Nanobody substitutions at the surface of a Clostridioides cupin

The target is a cupin domain-containing protein from an unclassified Clostridioides, and the sequence used may be a single domain of it. The site is a patch of strands and neighboring loops that mixes hydrophobic and charged residues. The binder is a 118-residue nanobody. All structures and outcomes described here are computed, not measured, and come from evaluating the interface in predicted complexes.

Target sequence: MVEQIFKLSVPNNERIVKKVISHEDFSYLQIVLNKGDKLAKYLSNANTYITVVRGTLSICLGKQEIHQYNAGILLKIPINTKIDVKNLHDDVLELIVIKVPVS

Starting nanobody: EVQLVESGGGLVQPGGSLRLSCTASGMTIDSYTMGWYRQAPGNQRELAATIHVLWGTNYADSVKGRFTISRDKNTVYLQMNSLKPEDTAVYYCHLDGGRVSGGDSDYWGQGTQVTVSS

Predicted complex (target, then binder):
């Protein structure tokens, strides 16, 4: 087969942080957060693309106020941005995160 | 019950090396951010190194190039090279529990003493 196949985890009420593809040119990650889950704050070292697959993303970027994004939204976040990700809603939050290293 | 157990501290001469270990029990740590903090006598506890679940490692300026944090299964390591007297402190393992509410989301080890002296 000419295609290479990767499988995402099926959300099952557990927190998931899975490195689906880890490559020198980019990383592809699946994140599943339940109500009240968060990721530790981080200062990005790569261009970051976050797709909201399901649920509602609550996110603070840099010095901005918290913003909320529903499923179907894609965020592009530049390098050197402080990122604070939470699920403050009842529904499960599923994200696809792509990181593109600089140079 | 979640427990973090540190080991590997001790007495070492300036310029020496130590490797700290922190093993977690009661949970799997592969989806969480962990780190090492240190507290010298009379000072506040300060960050030395973190290993973020998504974004990799980060270090305090005072230890960059000398310390390396790494993770293998349920154990987090801190390799400390070129140790200085200023590195003398109790080193604490930390796990960010990944919760916004509902009590304490942070877990701490009991600490391991590192002493750098002639």
């Amino acid at each position: 087969m000419v295609e290479q196949i990767f499988k995402l985890s099926v959300p099952n009420n557990e927190r998931i942080v899975k490195k689906v593809i880890s490559h020198e040119d980019f990383s592809y990650l699946q994140i599943v957060l339940n109500k009240g889950d968060k990721l530790a704050k981080y200062l990005s070292n790569a261009n970051t693309y976050i797709t909201v697959v399901r649920g509602t993303l609550s996110i603070c970027l840099g010095k901005q106020e918290i913003h909320q994004y529903n499923a179907g939204i894609l965020l592009k976040i530049p390098i050197n941005t402080k990122i604070d990700v939470k699920n403050l809603h009842d529904d499960v939050l599923e994200l696809i995160v792509i990181k593109v290293p600089v140079s | 019950e979640v427990q973090l157990v540190e080991s590997g501290g001790g007495l070492v001469q300036p310029g020496g090396s130590l490797r700290l270990s922190c093993t977690a029990s009661g949970m799997t740590i592969d989806s969480y951010t962990m780190g090492w903090y240190r507290q010298a006598p009379g000072n506040q506890r300060e960050l030395a190194a973190t290993i973020h679940v998504l974004w990799g490692t980060n270090y305090a300026d005072s230890v960059k190039g000398r310390f390396t944090i790494s993770r293998d299964k349920n154990t987090v390591y801190l390799q400390m090279n070129s140790l200085k007297p200023e590195d003398t402190a109790v080193y604490y393992c930390h796990l960010d529990g990944g919760r916004v509410s509902g009590g304490d989301s942070d877990y701490w080890g009991q600490g391991t003493q590192v002493t750098v002296s002639s």

Residues are numbered sequentially along each chain, not by an antibody scheme. At the start, CDR1 lies against target R15, V17 and A40, CDR2 reaches target L29, I31, Y42 and K99, and CDR3 follows the target loop from K35 to A40. Substitutions are always in the nanobody, and each mutant is compared with the parent, the best design up to that point.

The first mutant is S31V+G56I. S31 in CDR1 rests on target R15 and V17 and hydrogen-bonds to R15 through its backbone, while G56 in CDR2 only grazes target Y42. The modelled interface is essentially unchanged, and the parent stays. V31 reproduces the serine's contacts, and I56 packs against target Y42 and N45. However, nanobody W55 leaves Y42 for target K19, so gains and losses may cancel.

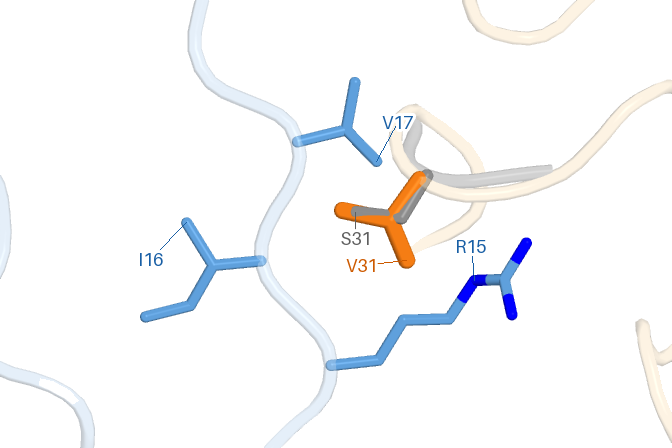
Close-up of S31V beside target R15, I16 and V17, with the old side chain in gray, the new one in orange and target residues in blue. In every panel, a dashed line is a polar contact in that particular model; the text goes by what most predictions agree on, which may be fewer bonds.

G56Y places an aromatic ring where the glycine has only a marginal contact with target Y42. The modelled interface holds level, and the mutant is not kept. Y56 lies against target Y42, S44 and N45 and hydrogen-bonds to N45, while nanobody W55 again gives up Y42. The position evidently has room for a large residue, although the added contacts bring no net benefit.

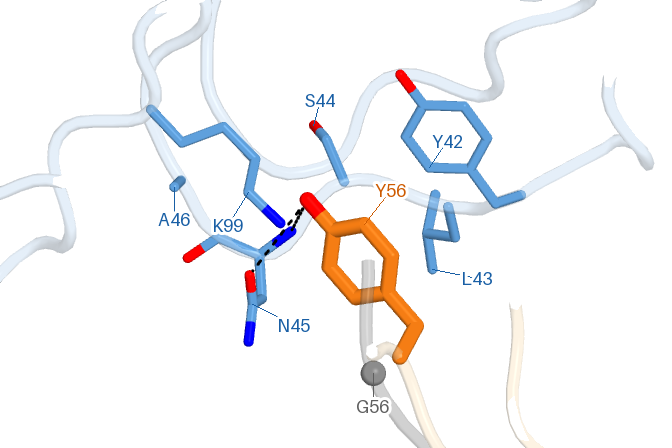
Close-up of G56Y with target Y42, L43, S44, N45 and K99.

G56I alone replaces the same glycine at the edge of target Y42. The modelled interface improves, and this mutant becomes the parent. I56 covers target Y42 and N45, nanobody L54 gains Y42, and W55 trades target Y42 and I83 for K19. The isoleucine probably supplies packing that glycine cannot. Because S31V+G56I shows no such gain, valine at position 31 may carry a small cost.

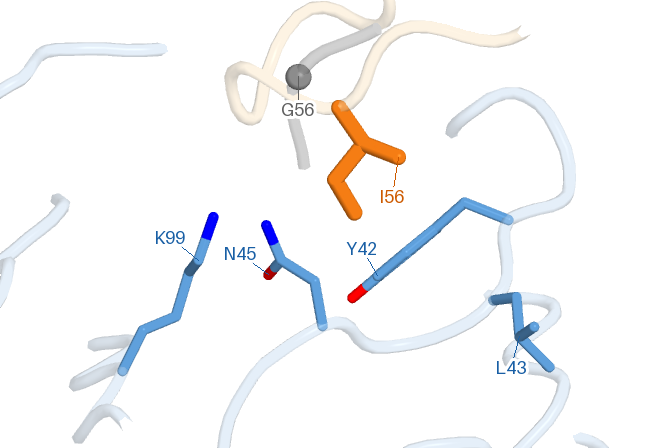
Close-up of G56I with target Y42, L43, N45 and K99.

W55K+G98P alters both CDR2 and CDR3. In the parent, W55 lies on target K19 and L29, and the backbone of G98 hydrogen-bonds to target R15 and the K38 backbone. The modelled interface deteriorates sharply, with no reliable placement of the nanobody. Proline lacks an amide hydrogen and restricts the backbone, while lysine would bring a positive charge near target K19. Either could be responsible.

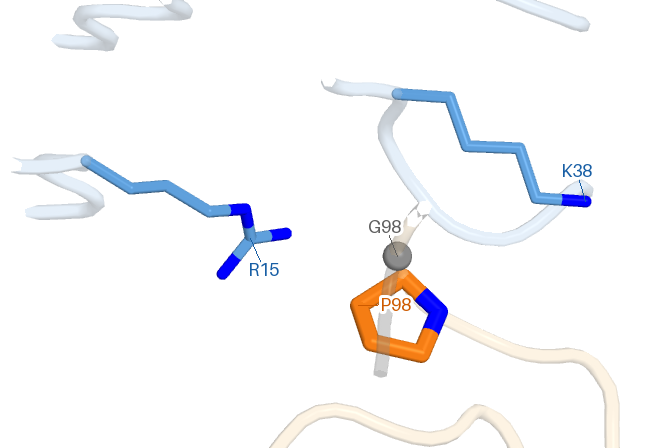
Close-up of G98P with target R15 and K38.

In S31V+W55S, valine replaces a serine that now also hydrogen-bonds to the backbone of target V17, and serine replaces the tryptophan on target K19 and L29. The modelled interface neither improves nor deteriorates, so the parent is retained. V31 keeps the other serine contacts but cannot make the V17 hydrogen bond, and S55 hydrogen-bonds to K19. The large ring at position 55 thus appears dispensable when a polar contact takes its place.

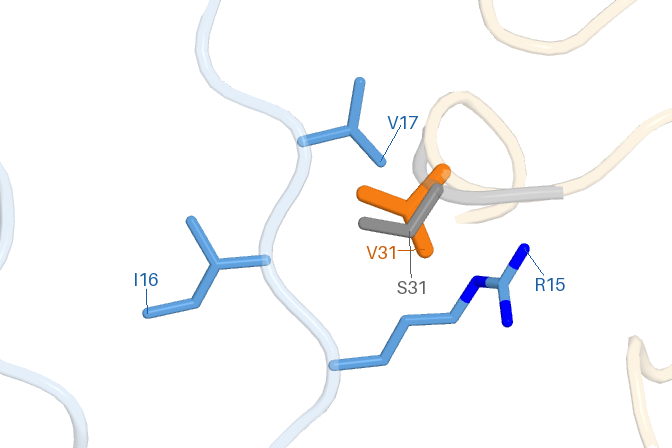
Close-up of S31V with target R15, I16 and V17.

G98E puts an acidic side chain on the glycine whose backbone bonds to target R15 and K38. A large deterioration of the modelled interface follows, and the prediction settles on no dependable pose. Although both target partners are basic, the complementary charge does not help. This single substitution suggests that the position has little room for a side chain, or needs a backbone conformation that favors glycine.

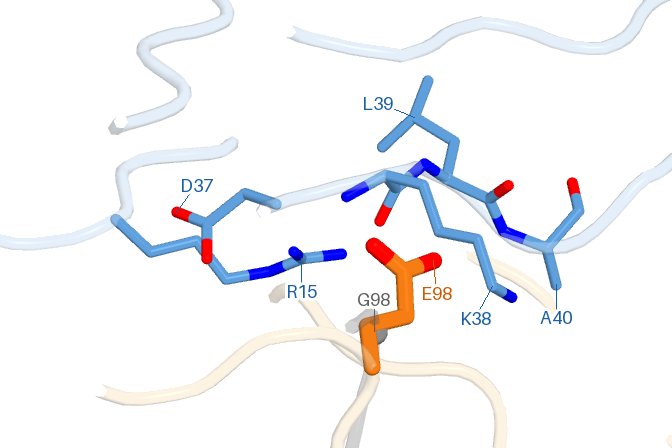
Close-up of G98E, overlaid on the parent's pose, with target R15, D37, K38, L39 and A40.

D30S removes a negative charge from a CDR1 residue that scarcely reaches target V17. There is no appreciable change in the modelled interface, and the substitution is set aside. S30 is just as peripheral as the aspartate, although nanobody V53 picks up a contact with target L39. This side chain probably contributes little.

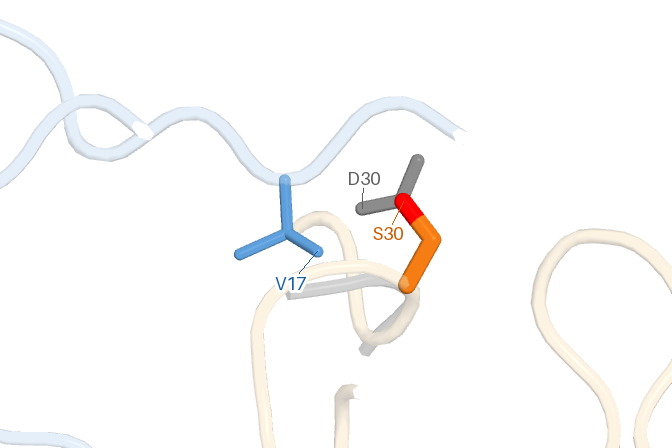
Close-up of D30S with target V17.

L54I changes the branching of a CDR2 residue that packs against target Y42 and hydrogen-bonds to target K99 through its backbone. The modelled interface stays about the same, as does the parent. I54 touches target L29 and Y42 but loses the K99 bond. The hydrophobic patch seems to accept either isomer.

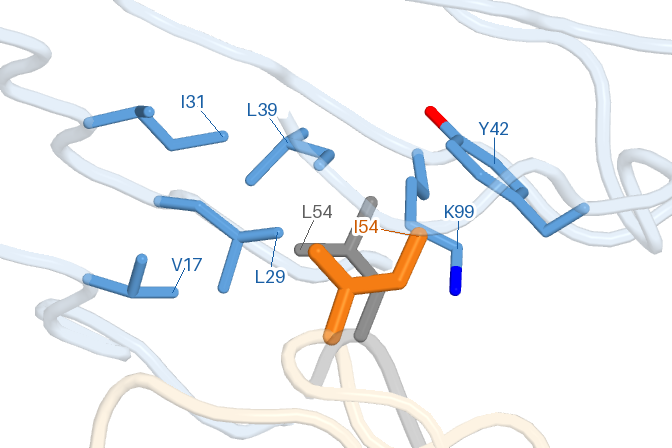
Close-up of L54I with target V17, L29, I31, L39, Y42 and K99.

In D30S+V53A+I56Q, the outgoing residues are D30, which brushes target V17, V53, which packs on it, and I56, which covers target Y42 and N45. The modelled interface improves, and all three substitutions are carried forward. S30 remains peripheral, and A53 keeps the V17 contact. Q56 hydrogen-bonds to the backbones of target L43 and N45 and to target K99, which nanobody L54 releases. The glutamine amide plausibly suits these polar groups, and D30S alone was neutral, but the gain cannot be assigned to one substitution.

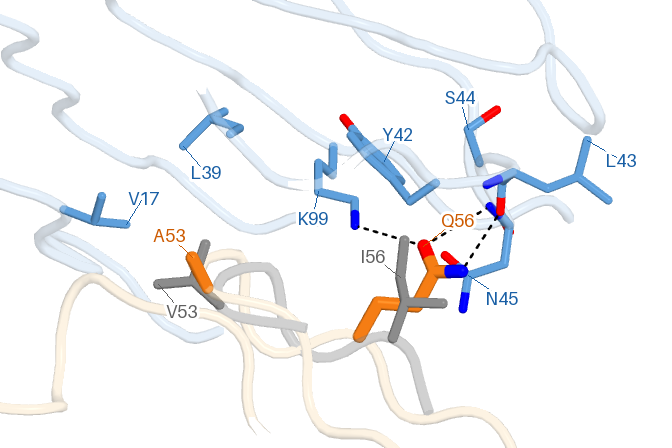
Close-up of I56Q and V53A with target V17, L39, Y42, L43, N45 and K99.

S31R+G98Y+R99I replaces the serine on target R15 and V17, the glycine bonded to target R15 and K38, and the adjacent arginine. That arginine hydrogen-bonds to the backbone of target K35, rests on G36 and forms a salt bridge with D37. The modelled interface deteriorates severely, leaving the pose uncertain. Loss of the glycine may be sufficient, but isoleucine also cannot pair with D37, and R31 would sit near the like-charged target R15.

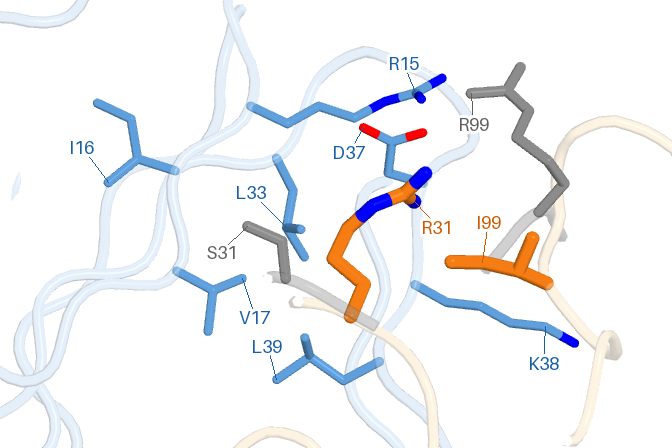
Close-up of S31R and R99I with target R15, I16, V17, D37, K38 and L39.

A53Y+R99Y introduces tyrosine in place of both the alanine on target V17 and the arginine paired with target D37. Here the modelled interface deteriorates greatly, and no trustworthy complex emerges. Since G98 is intact, the damage has another source. Crowding against V17 and loss of the salt bridge are both plausible, and this mutant does not separate them.

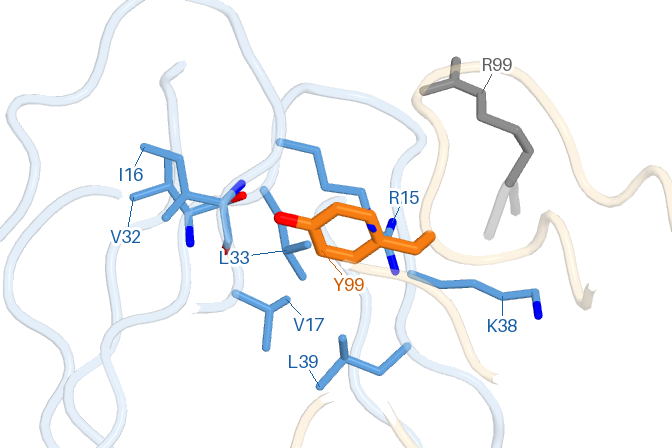
Close-up of R99Y, overlaid on the parent's pose, with target R15, V17, L33, K38 and L39.

A53L+G98W enlarges the alanine that touches target V17 and the glycine that bonds to target R15 and K38. The result is a much poorer modelled interface, without a well-defined pose. Tryptophan probably cannot fit where CDR3 runs so close to the target backbone. The effect of leucine at position 53 cannot be judged separately.

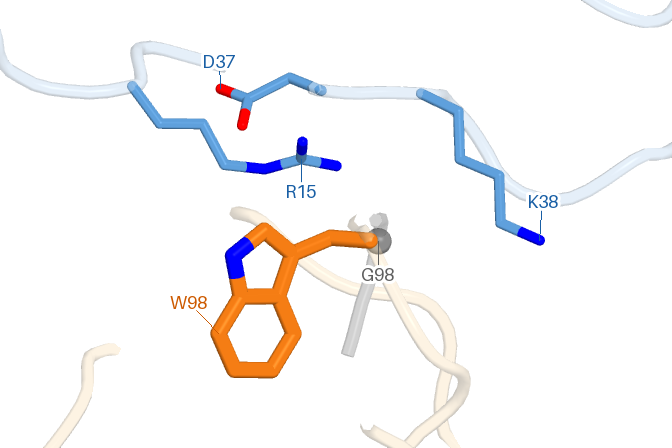
Close-up of G98W with target R15, D37 and K38.

H52Y+G98Y+V100W changes the same glycine and two other contact residues. H52 packs against target A40 and Y42 and hydrogen-bonds to the A40 backbone. V100 pairs backbone to backbone with target G36 and nestles among G36, K38, K86 and L88. The modelled interface deteriorates heavily, and the nanobody cannot be positioned with confidence. The larger rings may overfill closely fitted sites, though the change at G98 could account for the result by itself.

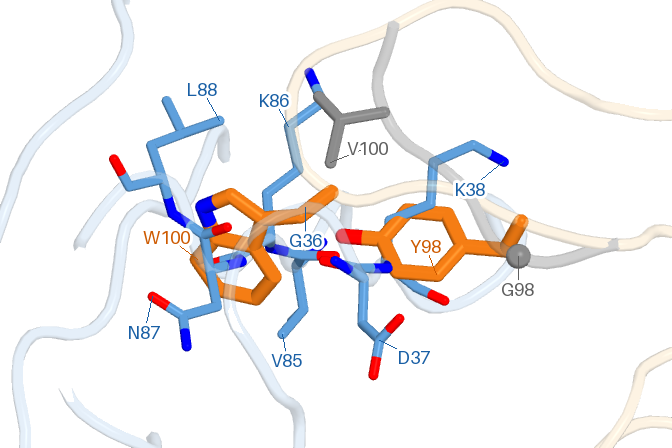
Close-up of V100W and G98Y, overlaid on the parent's pose, with target G36, D37, K38, K86 and L88.

Q56N+D96S+G98L shortens the glutamine bonded to target L43, N45 and K99, removes the aspartate that forms a salt bridge with target K38, and replaces the glycine alongside K38. Again the modelled interface deteriorates by a wide margin, with no credible pose. Asparagine may fall short of the glutamine's partners, and serine has no charge to offer K38, but the glycine substitution obscures both effects.

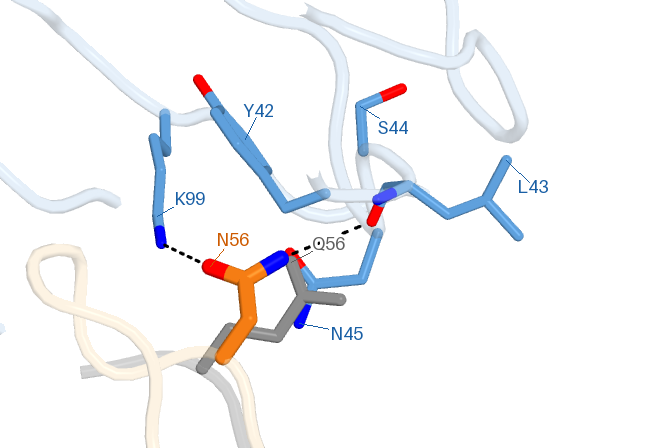
Close-up of Q56N with target Y42, L43, S44, N45 and K99.

Y32H+G98R exchanges the CDR1 tyrosine that lies against target R15, along with the glycine bonded to R15 and K38. The modelled interface deteriorates markedly. H32 only skims target A40, and R98 makes no consistent contact with the target. Nanobody S31 loses its hydrogen bond to target V17, A53 loses its packing there, and D96 loses its salt bridge to target K38. These widespread losses suggest a displaced nanobody, consistent with a need for glycine at position 98.

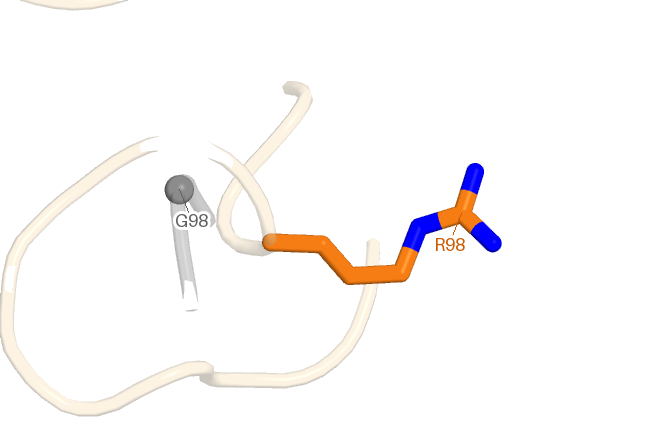
Close-up of G98R, with the parent nanobody overlaid on the mutant's pose.

L54I+W55D changes adjacent CDR2 residues. In the current parent, L54 packs against target L29, I31, L39 and Y42, and W55 against target K19 and L29. The modelled interface improves, and the mutant is adopted. I54 retains L29 and Y42, and D55 forms a salt bridge with K19. The backbones of nanobody S30 and A53 also hydrogen-bond to K19, and S31 gains target I16, while Q56 loses its bond to the N45 backbone. L54I was neutral in an earlier parent, so charge pairing by D55 is the likelier cause, although it is not tested alone.

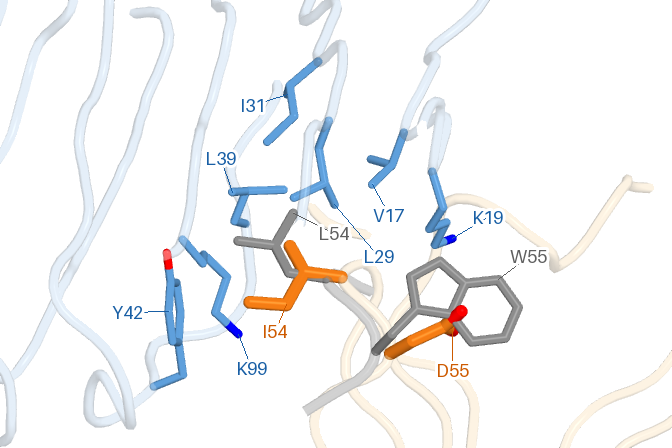
Close-up of L54I and W55D with target K19, L29, I31, L39 and Y42.

This mutant is the best design overall and differs from the start by D30S+V53A+L54I+W55D+G56Q. Its modelled interface is greatly improved over the starting one and is predicted with confidence, although actual binding remains unknown.

Final nanobody: EVQLVESGGGLVQPGGSLRLSCTASGMTISSYTMGWYRQAPGNQRELAATIHAIDQTNYADSVKGRFTISRDKNTVYLQMNSLKPEDTAVYYCHLDGGRVSGGDSDYWGQGTQVTVSS

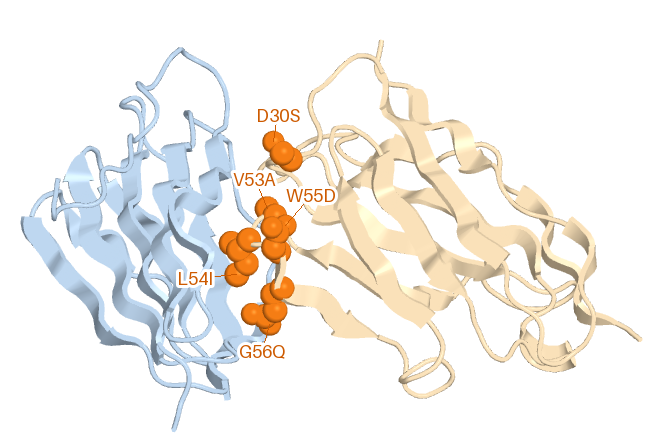
The whole final complex, with the target in pale blue, the nanobody in pale orange and side chains that differ from the start as orange spheres.

The predictions favor a binder that keeps CDR3 close against the target loop from K35 to K38. Glycine at nanobody position 98 is the clearest requirement, since every mutant replacing it deteriorates greatly, including G98E alone. Beside it, R99 pairs with target D37 and V100 packs near target K86 and L88. Both are best retained, as are Y32 on target R15 and H52 on target A40 and Y42, though none is varied on its own. Serine at position 31 preserves a hydrogen bond to the backbone of target V17.

In CDR2, the predictions favor a small residue at position 53 against target V17, leucine or isoleucine at 54 against target L29 and Y42, aspartate at 55 opposite target K19, and glutamine at 56 reaching target K99 and the L43 backbone. The main thing to avoid is a side chain at position 98. On weaker evidence from combined substitutions, the predictions also disfavor bulk at 53, loss of the arginine at 99, and added positive charge near target R15 or K19, the latter already lying close to R71 of the nanobody framework.